Mutating a nanobody against a Bacillales receiver domain

The surface that the nanobody covers is mostly helical, with adjoining loop residues, and mixes hydrophobic side chains with a histidine and several charged groups. It belongs to a cyclic-phosphate processing Receiver domain-containing protein from Bacillales. However plausible they look, the structures and binding effects described here are predictions, and none has been measured.

Target sequence: MEQRNIFLDDVRPSPDDHILVTTAEDCMLLLKENLPVYHLSLDHDLGSKHTNGFEVVLFLLKNKTFPKRITIHSANAPAGKKMYNHLIDAKRAGVLPAHVKVFHRPLPIRFP

Starting nanobody: QVQLVESGGGLVQPGGSLRLSCAASGFTFSEHAMIWVRQAPGKGPEWIAYIYEDVPIFRDDSTKGRFTISRDNAKNTLYLQMTSLKPEDTALYYCARIGGGEGGYAYRGPGTQVTVSS

Predicted structure:
Amino acid sequence: MEQRNIFLDDVRPSPDDHILVTTAEDCMLLLKENLPVYHLSLDHDLGSKHTNGFEVVLFLLKNKTFPKRITIHSANAPAGKKMYNHLIDAKRAGVLPAHVKVFHRPLPIRFP
Amino acid sequence: QVQLVESGGGLVQPGGSLRLSCAASGFTFSEHAMIWVRQAPGKGPEWIAYIYEDVPIFRDDSTKGRFTISRDNAKNTLYLQMTSLKPEDTALYYCARIGGGEGGYAYRGPGTQVTVSS
Repeated sequence: MEQRNIFLDDVRPSPDDHILVTTAEDCMLLLKENLPVYHLSLDHDLGSKHTNGFEVVLFLLKNKTFPKRITIHSANAPAGKKMYNHLIDAKRAGVLPAHVKVFHRPLPIRFP
Repeated sequence: QVQLVESGGGLVQPGGSLRLSCAASGFTFSEHAMIWVRQAPGKGPEWIAYIYEDVPIFRDDSTKGRFTISRDNAKNTLYLQMTSLKPEDTALYYCARIGGGEGGYAYRGPGTQVTVSS
């Protein structure tokens, strides 16, 4: 079964197997589509004063739209850790389903 | 020290309403997600409604239409307004702070009993 991978970042290029979105709004529009998402990788800082990657985290929980894997890849360590901790806490509370895997990978994304 | 104390429970007839309160102290209330959880006799805990900042999230649509979660950060208080109460809503209701690293509901209050009966 084909599944989509989504990479939200306004600066870095996506991995080859990920759809690049550069705004939280476009990410949420893509997540509203009726196609399964395997991996969602989120940055926090998106160049907007009004929306950031945390808005996508709240959207996932509110709309019960759960990728199988969620990675927080933000280089902004305090904001990235806040997003990661929020998802982990939601999972422990049963708000995020137990089968969803959450990763904090703030390592630089490198390209050859 | 983190402290959460619930109030507002009681005995109510089907179709009735109750407002539960959760008074919080010992942490920066406004910075944390809060959750209402209920536990009926002989059953595991069941989260009902979650709030982060002013964004409410409900576990299912049936409680979403009857229950409202809110917070007053100036008073360090979390609320659950319940309407159209049914016998299956009978449970111990407690609030919890999301986080704290000890497991799902490590920082929770003792709860307030809600009994819906004729």

Numbering is sequential along each chain and follows no antibody scheme. Mutations are always in the binder, and each trial starts from the parent, meaning the best design so far.

Trial 1. Y52G/F58T changes two CDR2 residues: Y52 rests on target F54, L58 and H86, and the F58 backbone hydrogen-bonds to target K64. Predicted affinity decreases sharply, and no reliable pose emerges. Glycine probably leaves a hydrophobic patch uncovered, though F58T may share the blame.

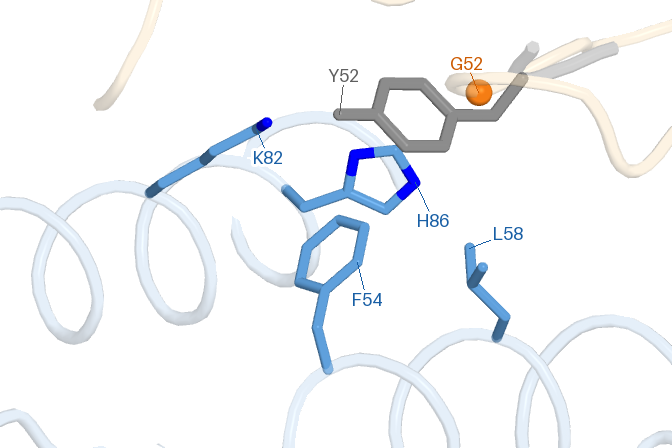
Y52G near target F54, L58, K82 and H86, with the old side chain in gray, the new residue in orange and the target in blue. In every panel, a dashed line is a polar contact in that particular model; some don't hold up in repeat predictions, and the text doesn't count them.

Trial 2. G104P replaces a CDR3 glycine that grazes target R92 and A93. The mutation is computed to be favorable and enters the parent. Proline makes the same light contacts, so the gain may come from its ring restricting the loop's backbone.

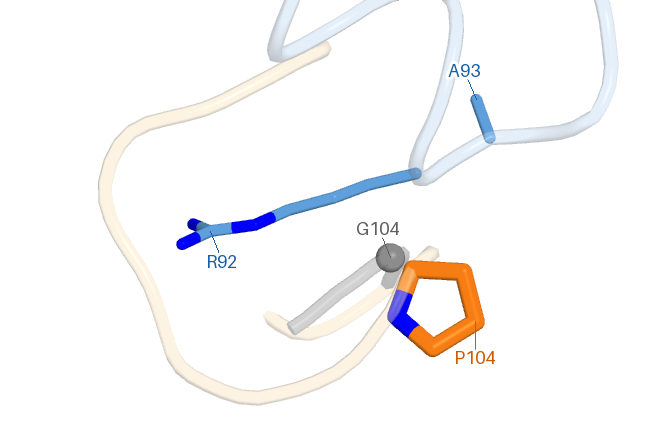
G104P beside target R92 and A93.

Trial 3. Y50K/R59E alters Y50, which hydrogen-bonds to target H86 and lies against V95, and R59, which only brushes target K64. The modelled interaction gets much weaker, and the binder cannot be placed with confidence. A charged lysine likely suits the valine surface less than a ring does, but the two effects cannot be separated.

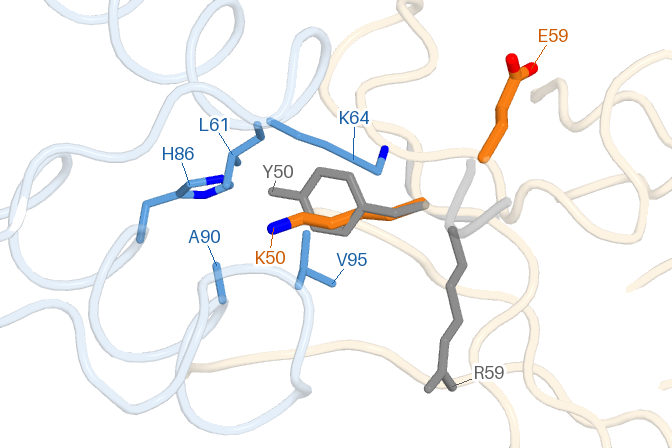
Y50K/R59E laid onto the parent's pose, with target L61, K64, H86, A90 and V95.

Trial 4. R59Q changes only the arginine at the edge of target K64. Predicted affinity is far lower, again without a dependable pose. So faint a contact does not explain so large a loss.

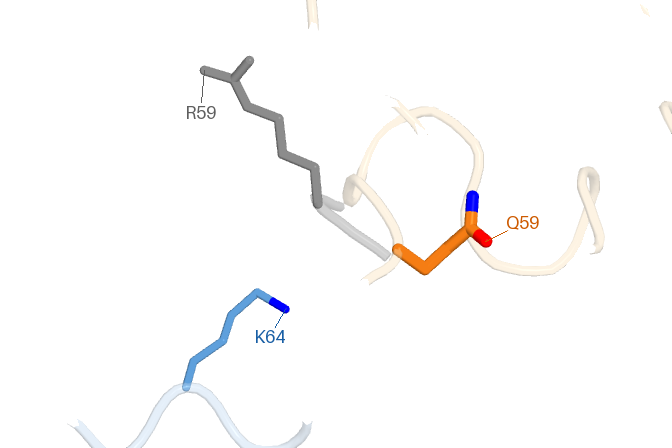
R59Q laid onto the parent's pose, near target K64.

Trial 5. G99Y puts an aromatic ring on a CDR3 position that just reaches target D89. It is predicted to be harmful. Y99 does pack against D89, and binder Y52 gains a hydrogen bond to target K82. The added contacts evidently do not offset some other cost, perhaps the loss of glycine's backbone freedom.

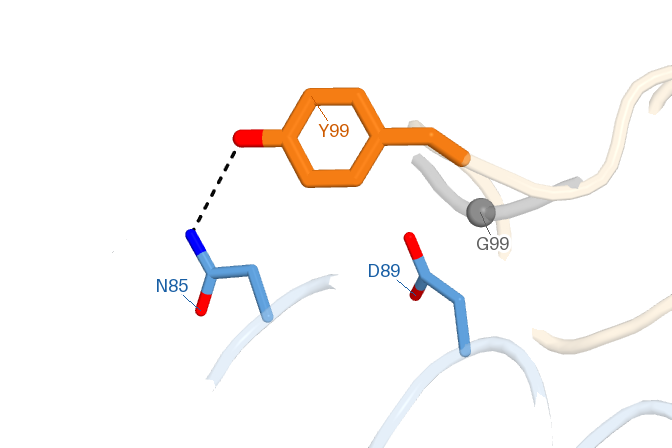
G99Y with target N85 and D89.

Trial 6. G99L/P104E replaces two lightly engaged residues, G99 near target D89 and P104 near target R92 and A93. The pair is computed to be strongly unfavorable. L99 still only skims D89, and E104 skims R92 without forming a salt bridge. Bulk at 99 and the loss of proline may both disturb the loop.

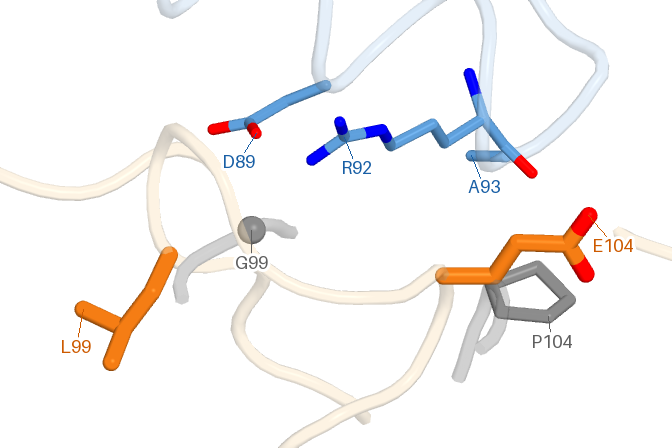
G99L/P104E with target D89, R92 and A93.

Trial 7. Y52F/I98P removes the hydroxyl from the ring lying on target F54, L58 and H86, and replaces the isoleucine against target D89. Predicted affinity increases, and both mutations are carried forward. F52 keeps the tyrosine's partners, while P98 touches target A93 as well as D89. A less polar ring or a stiffer CDR3 could account for the gain.

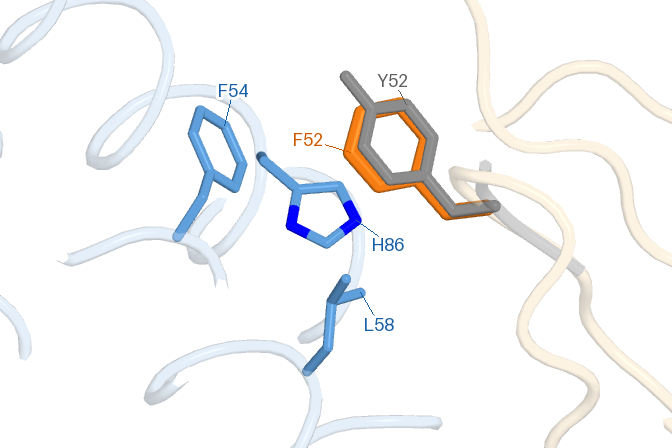
Y52F against target F54, L58 and H86.

Trial 8. Y50F/I57V trims Y50, the hydrogen-bond partner of target H86, and I57, which sits on target L61 and K62. Predicted affinity is much lower. F50 contacts target A90 and V95 but has no hydrogen bond, and V57 keeps only L61, although binder E53 now meets target F54. The missing hydroxyl and the shorter reach at 57 are both plausible causes.

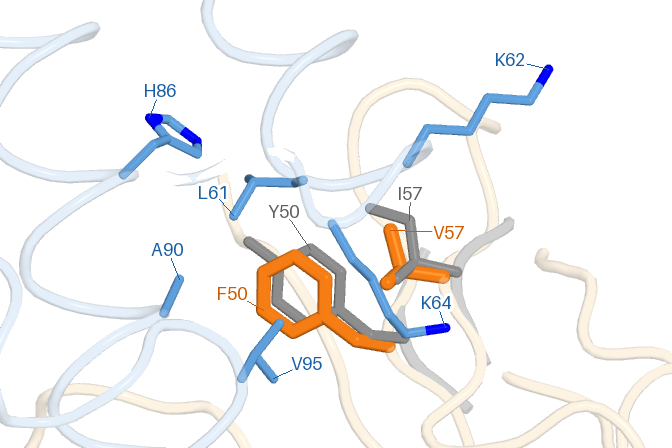
Y50F/I57V among target L61, K62, K64, H86, A90 and V95.

Trial 9. F52S/G99R exchanges the ring on target F54, L58 and H86 for a small polar group, and the glycine bordering target D89 and R92 for arginine. The modelled interaction gets weaker. S52 hydrogen-bonds to H86, and R99 lies along target N85 and D89, forming a salt bridge with the latter. Elsewhere, binder A33 and Y50 gain contacts, while W47 lets go of target G94 and Y105 loses its packing against target A93. The new polar bonds seem not to repay the lost hydrophobic cover.

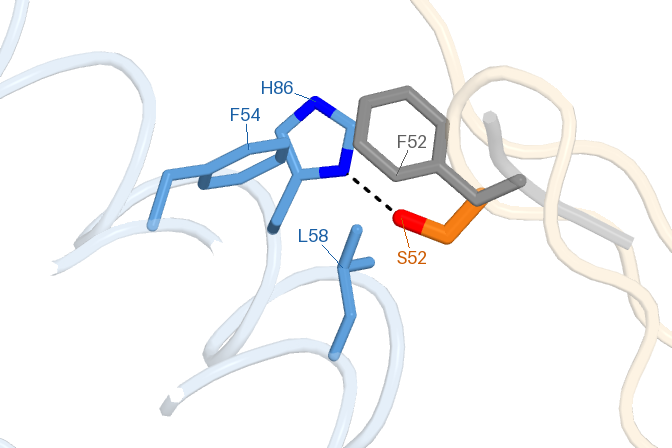
F52S with target F54, L58 and H86.

Trial 10. R59I puts a branched hydrophobic residue in place of the arginine that brushes target K64. Predicted affinity decreases steeply, and no convincing pose is found. Glutamate, glutamine and isoleucine all lack arginine's charge and length, either of which might matter, but the contacts do not show why.

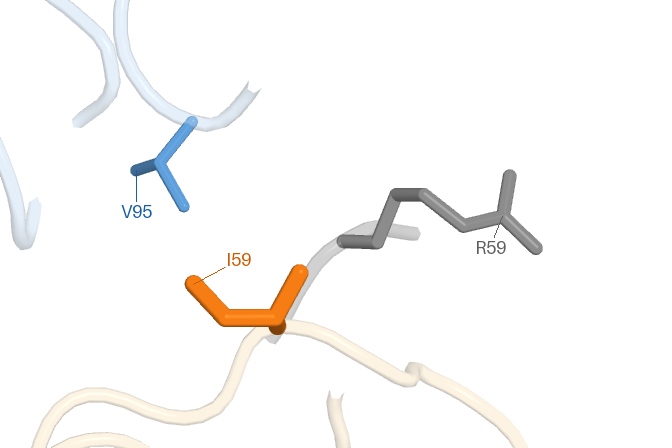
R59I with target V95.

Trial 11. A33L/I57Y enlarges A33 in CDR1, which scarcely meets target H86, and I57, which leans on target L61 and K62. The combination is predicted to be very harmful and leaves the binding pose uncertain. Crowding at either site is a reasonable guess.

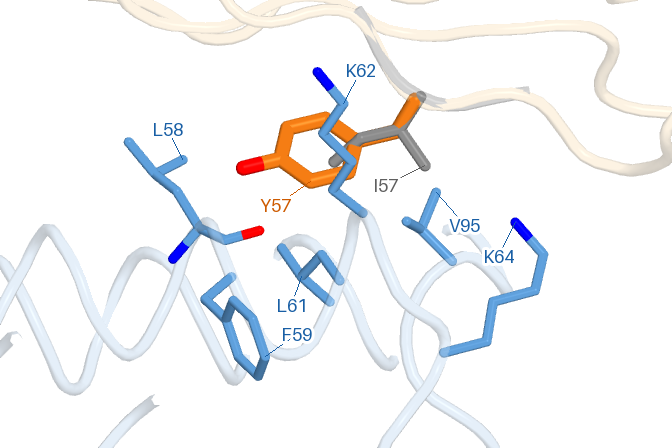
I57Y laid onto the parent's pose, near target L58, F59, L61, K62, K64 and V95.

Trial 12. P98R/G100D introduces charges at P98, which contacts target D89 and A93, and G100, which grazes target D89 and R92. The modelled interaction gets far weaker, with no trustworthy pose. Opposite charges are available on the target, but replacing a proline and a glycine may reshape the loop too much for it to use them.

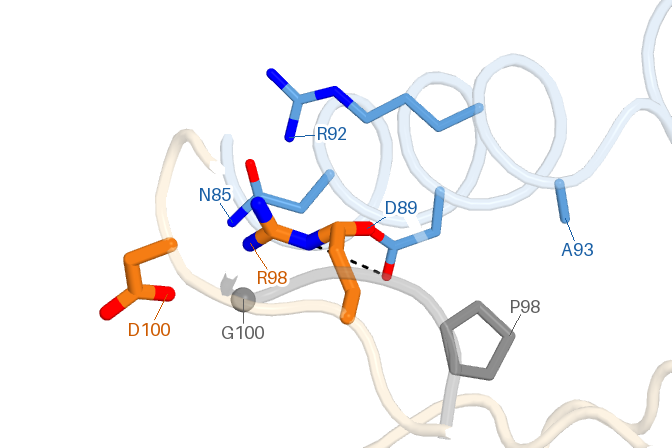
P98R/G100D near target N85, D89, R92 and A93.

Trial 13. G99F/P104G adds a ring at the glycine skirting target D89 and R92, and removes the proline skirting target R92 and A93. This is computed to be highly unfavorable. F99 hardly reaches R92, while G104 forms a main-chain hydrogen bond with that residue's backbone. The loss agrees with the single mutations, which favor glycine at 99 and proline at 104, probably through loop shape.

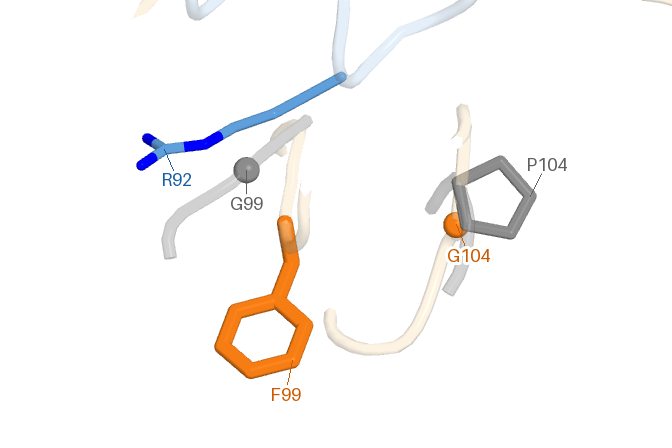
G99F/P104G near target R92, with the parent laid onto the new pose.

Trial 14. I35N makes a polar residue of a CDR1 isoleucine in slight contact with target A93 and V95. Predicted affinity is far lower, and the complex cannot be modelled with confidence. Target contacts alone do not account for this; the isoleucine may support neighboring binder side chains or help keep water out of the interface.

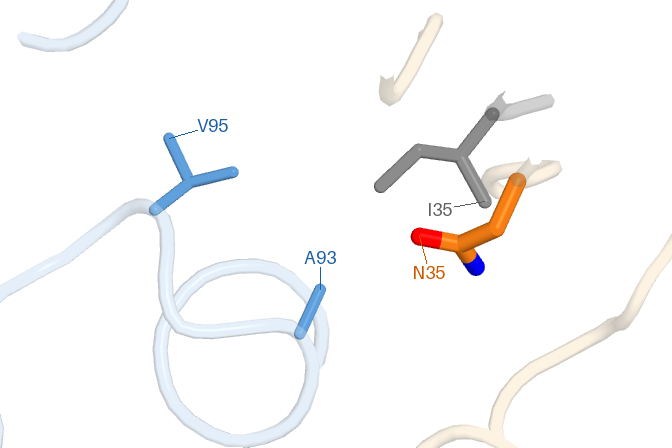
I35N near target A93 and V95.

Trial 15. E53G/P104G removes the glutamate resting on target L58 and the proline next to target R92 and A93. Predicted affinity is essentially unchanged, and the parent stays. G53 has no lasting contact, and G104 lightly touches target D89, R92 and A93. Target A93 loses its packing with binder P98 and its hydrogen bond from Y105. The glutamate looks dispensable, and either its removal offsets the loss of proline or the proline matters less here.

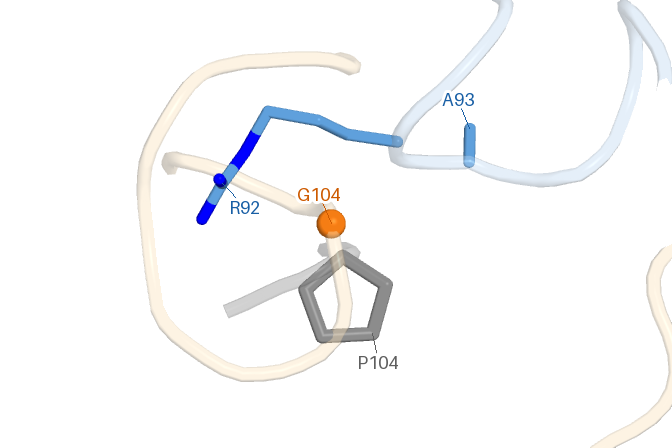
P104G beside target R92 and A93.

Trial 16. F52L/Y105F changes the ring on target F54, L58 and H86, and the tyrosine that lies against target A93 and hydrogen-bonds to its backbone. Predicted affinity increases greatly, and this variant becomes the parent. L52 keeps the same partners, F105 stays on A93 without the hydrogen bond, and binder E53 reaches target F54. Binder W47 loses target G94, and P98 loses target A93. Leucine may fit the patch more closely, or the hydroxyl at 105 may cost more to desolvate than its bond returns; neither mutation is tested alone.

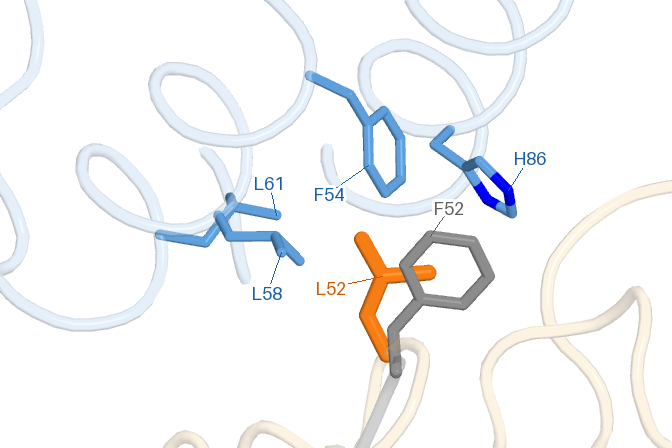
F52L against target F54, L58, L61 and H86.

Trial 17. L52F/P104G restores a ring where leucine contacts target F54, L58 and H86, and glycine where proline grazes target R92 and A93. The modelled interaction gets much weaker. F52 touches the same residues, the G104 backbone hydrogen-bonds to R92, and binder W47 and P98 regain their earlier contacts. However, binder E53 leaves target F54 and binder V55 leaves target L58. This fits the idea that leucine lets CDR2 settle closer, though P104G may contribute to the loss.

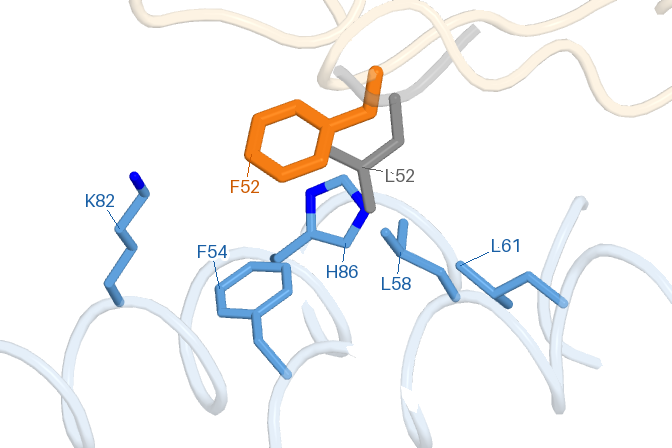
L52F with target F54, L58, L61, K82 and H86.

The best design overall comes from trial 16 and carries Y52L/I98P/G104P/Y105F. Its predicted affinity is much higher than that of the starting nanobody, and its interface is modelled with confidence.

Final sequence: QVQLVESGGGLVQPGGSLRLSCAASGFTFSEHAMIWVRQAPGKGPEWIAYILEDVPIFRDDSTKGRFTISRDNAKNTLYLQMTSLKPEDTALYYCARPGGGEGPFAYRGPGTQVTVSS

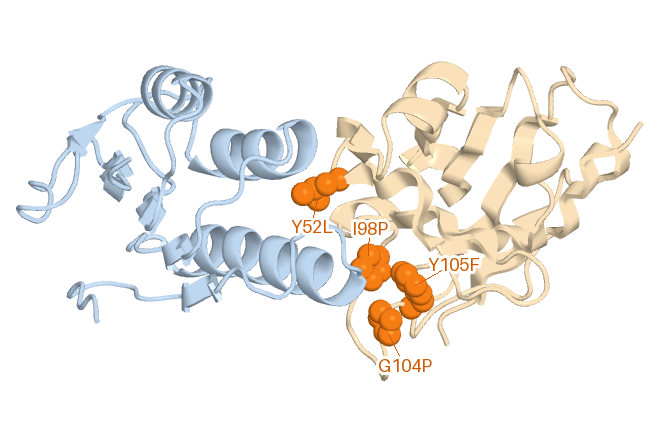
The whole final complex, with the target in pale blue, the binder in pale orange and the side chains that differ from the start as orange spheres.

The predictions favor a binder whose CDR2 gives closely fitting hydrophobic cover. The best version has leucine at 52 on target F54, L58 and H86, valine at 55 on target L58 and K62, and isoleucine at 57 on target L61 and K62. The backbone of binder F58 bonds to target K64. Binder W47 and Y50 cover target V95, and Y50 also hydrogen-bonds to the backbone of target A90, so its hydroxyl looks worth keeping.

In CDR3, they favor proline at 98 against target D89, phenylalanine at 105 against target A93, glycine at 99 and proline at 104. Among the retained mutations, only G104P is shown to help on its own. Binder R59 and I35 are best kept despite their faint contacts.

The predictions argue against bulk at 99 and, on the evidence of paired mutations only, against a tiny or small polar residue at 52, resizing 33 or 57, and charges at 50, 98 or 100. An extra hydrogen bond or salt bridge is a poor guide here, as predicted affinity seems to depend more on nonpolar fit and loop shape.